The starting design is a nanobody that sits against a mostly helical surface of YbcN, a DNA base-flipping protein from Gammaproteobacteria.

Target sequence: FRMVLKPWREKRSLSQNALSHMWYSEISEYLISRGKTFATPAWVKDALKHTYLGYETKDLVDVVTGDITTIQSLRHTSDLDTGEMYVFLCKVEAWAMNIGCHLTIPQSSEFQQLRDKQEA

Starting nanobody: EVQLVESGGGVVQPGGSLRLSCAASGFTDDDNIMYWYRQAAGIERELIASITDDGTTDYADSVKGRFTISRDNSENTMYLQMNSLRAEDTGLYYCVKLLIYSRRHPRFDYVWGQGTLVTVSS

This is the structural model for those sequences.
């Protein structure tokens, strides 16, 4: 029996979203190694979003009465454009370096390509 | 809730020594890493030393070999031993602590002390 898995190709651009999830895992491993056993990748994602994206205000309208209720909702990274996501990742990278966590930045990633374009 | 109080600053001649202290009070969900920053007039704040809760240290090149960061066994006080002081070490020295809130609304934050002034002059 043989299971065929296609290898990850180094020339394919790694999206900013995919890179963020790799970083949540790297940060999680780092924090857990220092005794922070609560710091799963999901926890890290929520903590960084809360810290660097924050909340947005939404209005909910009751379709029967027309009443408006205002709530606070944590911003989603899926709502960020390419530039906003880049800024968020820069903040995450700087924070990780400040705590001693050395994140991996693949040369072919969209994040690295965007940084190279700003320098060009 | 968490408060940092620095002490030990003062006036010293070049080549002299000072020992700064930082007393931390209050509660956080978790303890992680503390820092010393300094700021000279008209210049951005500079990270000069850090120490983790397990005692791992790091230093800026500008102070390496002259300054020593440490924490006492009570884990509530951090120190900075500054030796071979130079005029360029003059500035306001800040104690900083990373706060980790691990519960309902997880987040990271930093708390800063008010600073203690170090003046190196002849």
């Amino acid at each position: 029996f043989r299971m065929v898995l296609k290898p990850w190709r180094e020339k394919r651009s790694l999206s900013q979203n995919a890179l963020s999830h790799m970083w949540y895992s790297e940060i999680s491993e780092y924090l857990i190694s220092r005794g922070k056993t609560f710091a799963t990748p999901a926890w890290v994602k929520d903590a960084l979003k809360h810290t660097y994206l924050g909340y947005e205000t939404k209005d909910l309208v009751d379709v029967v009465t027309g009443d408006i209720t205002t709530i606070q909702s944590l911003r989603h990274t899926s709502d960020l454009d390419t530039g906003e996501m880049y800024v968020f990742l820069c903040k995450v990278e700087a924070w990780a370096m400040n705590i001693g966590c050395h994140l991996t930045i693949p040369q072919s990633s969209e994040f690295q390509q965007l940084r190279d374009k700003q320098e060009a | 809730e968490v408060q940092l109080v620095e002490s030990g600053g003062g006036v010293v001649q070049p080549g002299g020594s000072l020992r700064l202290s930082c007393a931390a009070s209050g509660f956080t969900d978790d303890d992680n890493i503390m820092y010393w920053y300094r700021q000279a007039a008209g210049i951005e704040r500079e990270l000069i030393a850090s120490i983790t809760d397990d005692g791992t240290t790091d230093y800026a090149d500008s102070v390496k070999g002259r300054f020593t960061i440490s924490r006492d066994n009570s884990e509530n006080t951090m120190y900075l031993q500054m030796n071979s002081l130079r005029a360029e070490d003059t500035g306001l020295y800040y104690c900083v602590k990373l706060l980790i809130y691990s519960r309902r609304h997880p987040r990271f934050d930093y708390v800063w002390g008010q600073g203690t002034l170090v003046t190196v002059s002849s």

Residues are numbered sequentially along each chain, not by an antibody scheme. Aspartates in the binder's CDR1 and CDR2 loops form salt bridges with target Lys36 and Arg34. CDR3 lies across target Phe38, Trp43, Ala47, Leu48 and Trp95, while binder Tyr35 and Tyr110 hydrogen-bond to target Asn98. All structures and changes in binding described here come from computation, not experiment. Each mutant is compared with its parent, the best design so far.

## Position 30

Binder Asp30 forms a salt bridge with target Lys36 and rests against Phe38. What happens when D30N removes its charge?

The mutation is predicted to be harmless, and the parent stays. Asn30 only grazes those residues, while binder Tyr37 and Tyr110 gain hydrogen bonds elsewhere. The salt bridge appears dispensable.

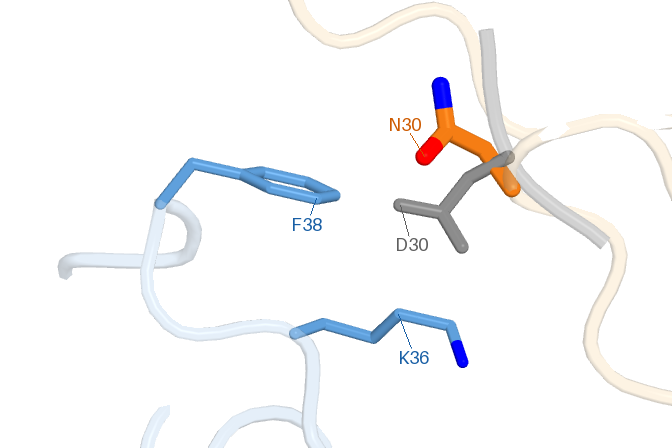
D30N beside target Lys36 and Phe38, with the old side chain gray, the new one orange and target residues blue. Here and below, any dashes link polar atoms that lie close in one sampled model; a bond that most other predictions lack is treated as absent in the text.

## Position 108

Binder Phe108 nestles among target Trp43, Ala47, Leu48 and Trp95, with a backbone hydrogen bond to Thr51. How does F108G fare?

It comes out far behind in the prediction and is dropped. The mutant cannot be placed reliably on the target, probably because glycine leaves this hydrophobic patch uncovered.

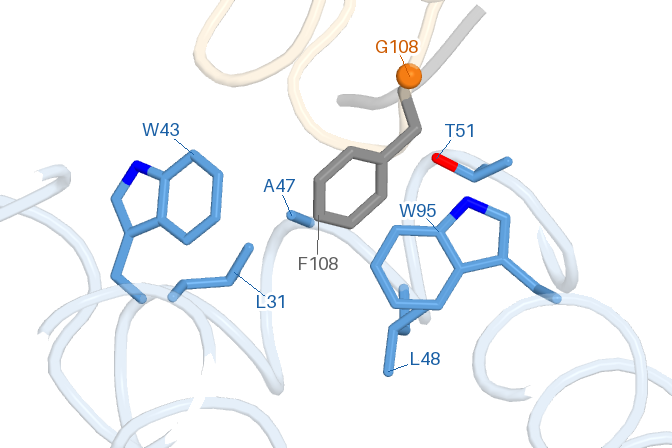
F108G laid onto the parent's pose, among target Trp43, Ala47, Leu48 and Trp95.

## Position 107

Binder Arg107 only brushes target Ala47, His50 and Thr51. What does R107Y do?

The calculation strongly disfavors it, so the parent remains. No dependable pose emerges, and the arginine's sparse contacts do not explain why.

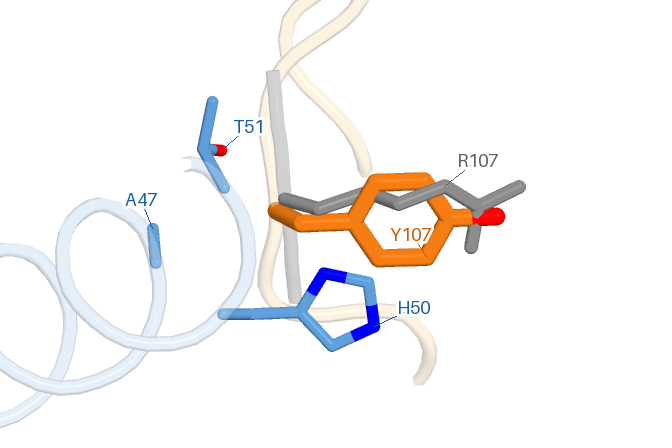
R107Y near target Ala47, His50 and Thr51.

## Positions 30, 102 and 105

Binder Asp30 pairs with target Lys36, Ser102 touches target Phe38 and makes a backbone hydrogen bond to Trp43, and His105 hydrogen-bonds to target Tyr55. What follows from D30N/S102P/H105P?

The modelled interface improves, and this mutant becomes the parent. Pro102 keeps the serine's contacts, Pro105 leans on target His50, and Asn30 has no lasting partner. Binder Pro106 gains contact with target Asp46 but loses its backbone bond to His50, and binder Asp53 loses its salt bridge. The prolines may stiffen CDR3 in a suitable shape, though no single mutation can be credited.

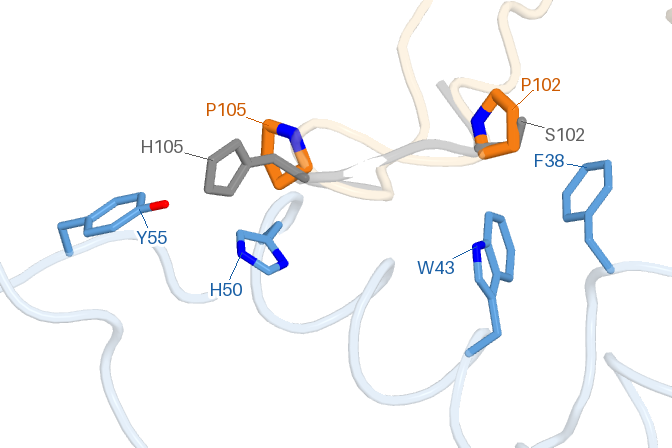
S102P and H105P with target Phe38, Trp43, His50 and Tyr55.

## Position 107 again

In the proline-bearing parent, binder Arg107 still skims target Ala47, His50 and Thr51. How does R107Y fare here?

Predicted binding is about unchanged, and the mutation is not kept. Tyr107 touches the same residues just as lightly, while binder Tyr35 shifts its packing from target Asn98 to Ile99. Perhaps a stiffer loop tolerates a substitution that the original could not.

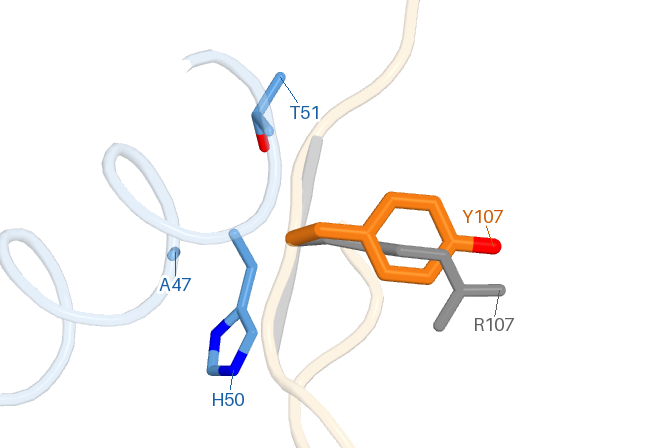
R107Y beside target Ala47, His50 and Thr51.

## Positions 105, 108 and 110

Binder Pro105 meets target His50, Phe108 fills the hydrophobic patch, now including target Leu31, and Tyr110 contacts target Trp95 and Asn98. What is the effect of P105S/F108Y/Y110S?

This mutant is predicted to bind much more weakly and is discarded. It has no trustworthy pose. A looser loop, a buried hydroxyl or lost packing could each contribute.

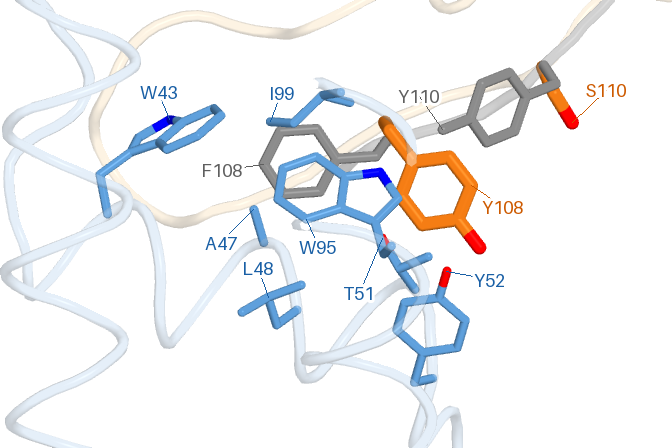
F108Y and Y110S laid onto the parent's pose, near target Trp43, Leu48, Tyr52 and Trp95.

## Position 31

Binder Asp31 forms a salt bridge with target Lys36. Does D31T make a difference?

The prediction puts it level with the parent, which is retained. Thr31 makes no consistent contact, suggesting that this salt bridge also contributes little.

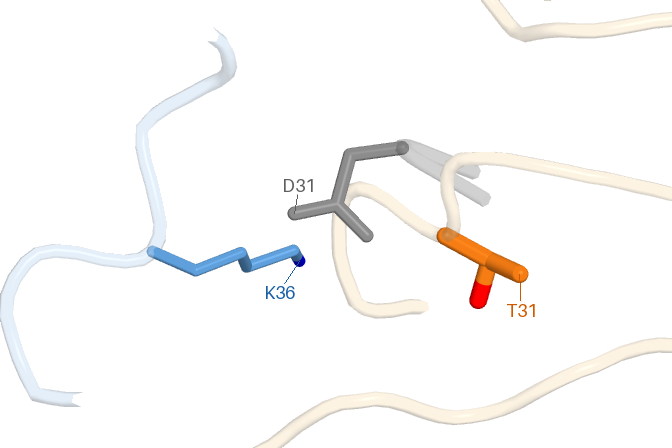
D31T beside target Lys36.

## Valine at 108

Binder Phe108 reaches target Leu31, Trp43, Ala47, Leu48 and Trp95. What happens when F108V shortens the side chain?

The mutant comes out ahead in the prediction and takes over as parent. Val108 sits against target Trp43, Thr51 and Trp95 and keeps the backbone bond to Thr51. CDR1 gains contacts with target Lys36 and Phe38, while binder Tyr35 loses contacts with Asn98. Unlike glycine, valine still covers part of the patch, and it may let CDR1 settle closer.

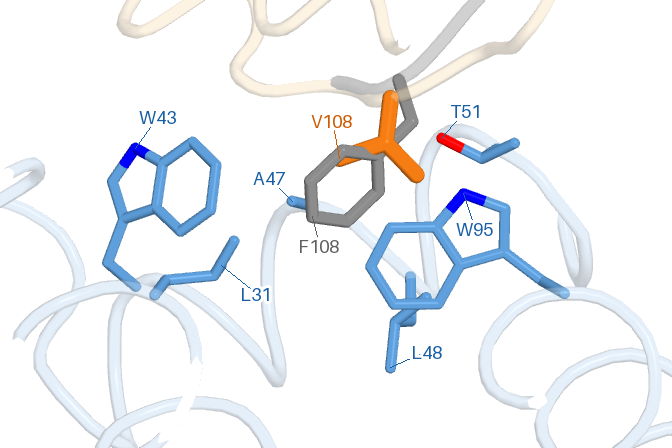
F108V among target Leu31, Trp43, Thr51 and Trp95.

## Positions 108 and 110

Binder Val108 touches target Trp43, Thr51 and Trp95, while Tyr110 lies against target Trp95 and hydrogen-bonds to Asn98. How does V108W/Y110S compare?

The calculation has no real preference, so the parent stands. Trp108 spreads over target Trp43, Ala47, Leu48 and Trp95, Ser110 hardly reaches Trp95, and binder Tyr37 picks up target Asn98 and Ile99. The patch seems to have room for a large ring, although the two mutations may offset each other.

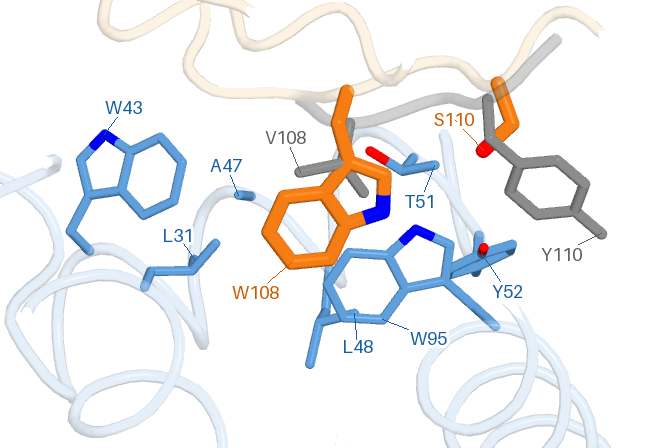
V108W and Y110S with target Trp43, Ala47, Leu48 and Trp95.

## Positions 102 and 105

Binder Pro102 contacts target Phe38 and Trp43, and Pro105 rests on target His50. What if P102S/P105H restores the original residues?

The reversal is predicted to be very harmful, and the prolines stay. No reliable pose is found. Because serine and proline made the same contacts at 102, the pair plausibly matters through loop shape, though their separate roles are unresolved.

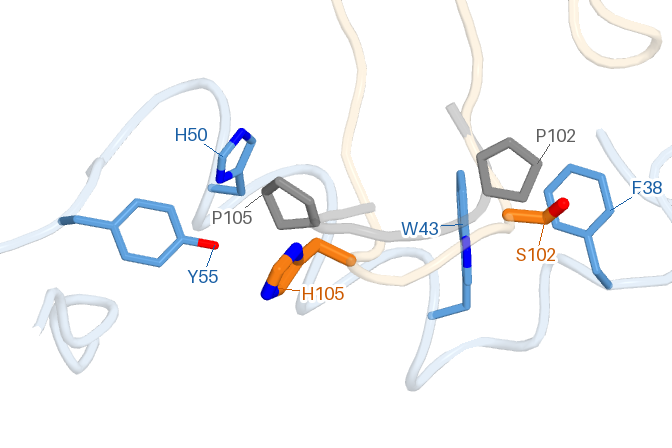
P102S and P105H with target Phe38, Trp43, His50 and Tyr55.

## Position 101

Binder Tyr101 makes only glancing contact with target Trp43. What comes of Y101V?

The mutant falls far behind in the prediction and is set aside. Its placement is uncertain, and target contacts do not account for the loss. The tyrosine may support CDR3 itself.

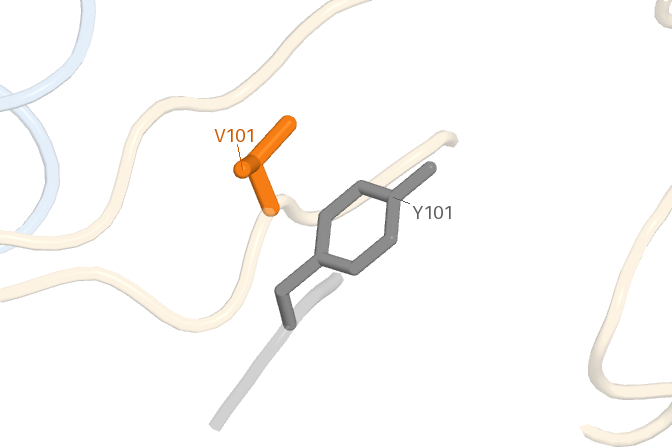
Y101V laid onto the parent's pose, with no target residue close enough to draw.

## Position 110

Binder Tyr110 lies against target Trp95 and Asn98, hydrogen-bonding to the latter. How does Y110L change things?

Leucine is favored by the calculation and is carried forward. Leu110 keeps only the packing against target Asn98, which binder Tyr37 now joins. Binder Tyr35 loses a bond to target Ile99, and Val108 loses contact with target Trp43. The tyrosine's hydrogen bond seems unnecessary, but the contacts do not clearly explain the gain.

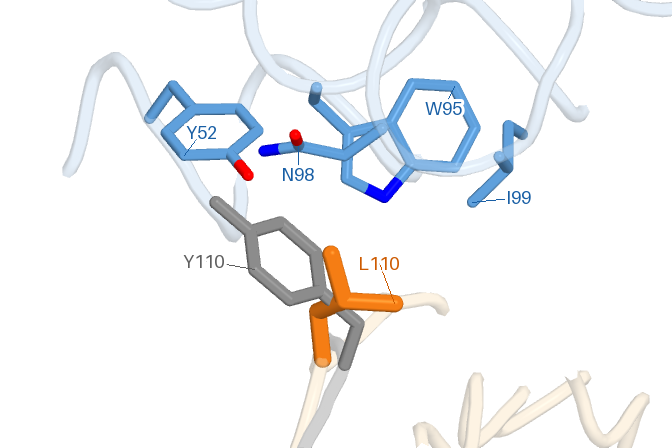
Y110L near target Tyr52, Trp95, Asn98 and Ile99.

## Position 32

Binder Asn32 makes a backbone hydrogen bond to target Lys36. What does the negative charge of N32D do?

The modelled interface neither improves nor deteriorates, and Asn32 stays. Asp32 makes the same backbone bond, which presumably depends little on the side chain.

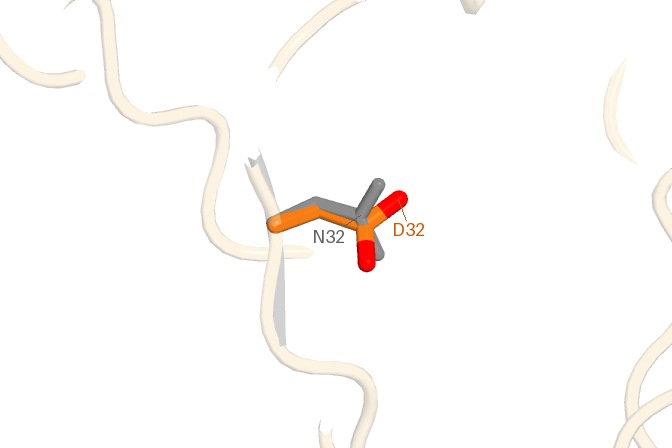
N32D, with no target residue close enough to draw.

## Positions 31 and 108

Binder Asp31 touches target Phe38 and forms a salt bridge with Lys36, while Val108 contacts target Thr51 and Trp95. Where does D31I/V108F land?

It is predicted to bind more tightly and becomes the parent. Ile31 packs against target Lys36 and Phe38 without a salt bridge, and Phe108 regains target Leu31, Trp43, Ala47 and Leu48. Binder Asn32 loses its backbone bond. Broader hydrophobic contact is a likely reason, but neither mutation is isolated, and valine was favored at 108 in an earlier parent.

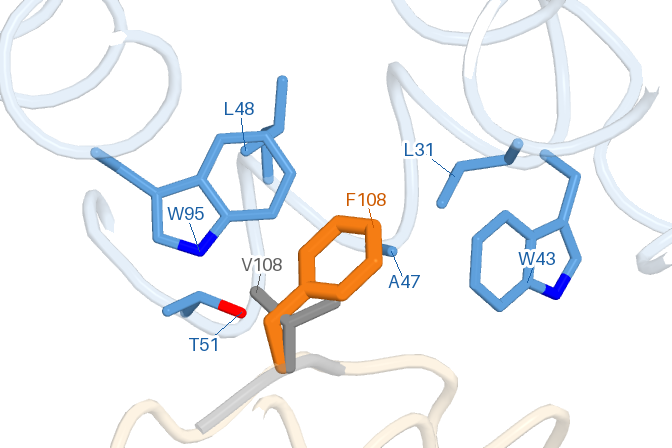
V108F among target Leu31, Trp43, Ala47, Leu48 and Trp95.

## Position 98

Binder Leu98 sits against target Trp95 and Ile99. What does the larger side chain of L98W bring?

The modelled interface deteriorates sharply, so leucine remains. Trp98 touches the same residues, but the nanobody shifts. Binder Ile31 leaves target Phe38 for Arg34, Tyr35 loses its bond to target Tyr30, and new polar contacts form with target Lys36. The ring is probably too bulky for the parent's pose.

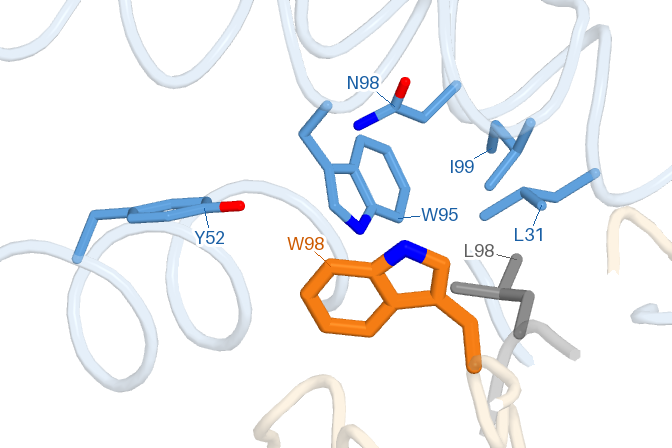
L98W near target Leu31, Tyr52, Trp95 and Ile99.

## Positions 107 and 110

Binder Arg107 lightly touches target Ala47, His50 and Thr51, and Leu110 rests on target Asn98. What results from R107Y/L110V?

The pair is strongly disfavored by the calculation and is not adopted. Neither new residue holds a steady contact, and the pose moves. Binder Pro102, Pro106 and Trp112 lose interactions with target Trp43, His50 and Asn98, respectively. Valine may be too short here, but R107Y was harmful in one earlier prediction, so either could be responsible.

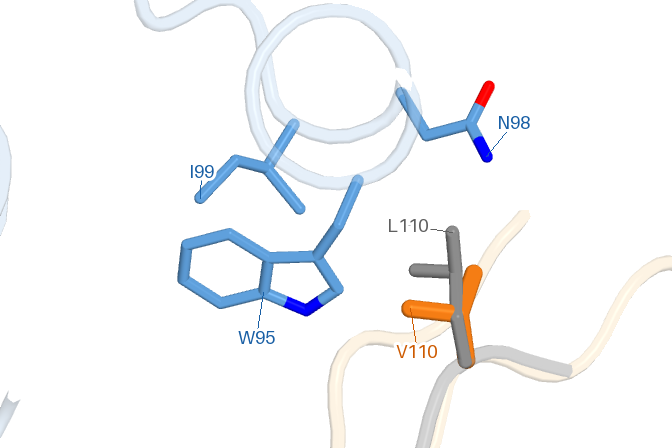
L110V near target Trp95, Asn98 and Ile99.

## What the target wants

The best design overall carries D30N/D31I/S102P/H105P/Y110L. It comes out far ahead of the start in the prediction, with a confidently modelled interface.

Final nanobody: EVQLVESGGGVVQPGGSLRLSCAASGFTDNINIMYWYRQAAGIERELIASITDDGTTDYADSVKGRFTISRDNSENTMYLQMNSLRAEDTGLYYCVKLLIYPRRPPRFDLVWGQGTLVTVSS

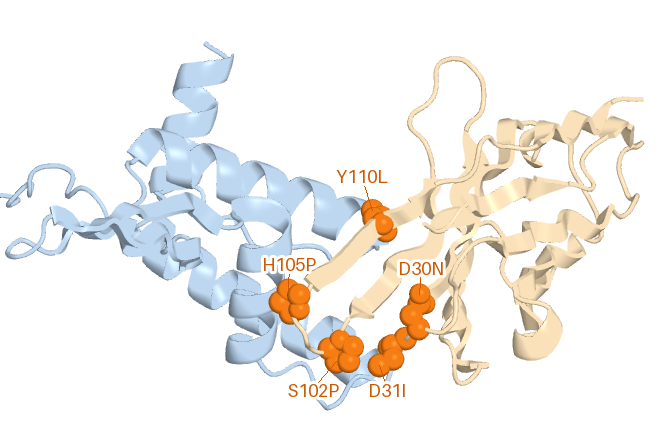
The final complex, with the target pale blue, the binder pale orange and side chains that differ from the start as orange spheres.

The predictions favor a hydrophobic CDR3 covering target Trp43, Trp95 and their neighbors. Binder position 108 needs a nonpolar side chain, with phenylalanine or valine preferred according to context, and it bonds through the backbone to target Thr51. Leucine suits binder position 98, against target Trp95 and Ile99, and position 110, against target Asn98. Prolines at 102 and 105 are favored as a pair, lying along target Phe38, Trp43 and His50.

At the edge, binder Ile31 covers target Lys36 and Phe38, and the CDR1 charges tested appear optional. The final model draws its salt bridges from binder Asp53 and Asp58 to target Lys36 and Arg34, and hydrogen bonds from binder Tyr35 and Tyr37, though these positions were never mutated.

The predictions argue against glycine at 108, tryptophan at 98, valine at 101 and removing both prolines. They also advise caution at 107, where a residue that scarcely meets the target can still matter in some parents.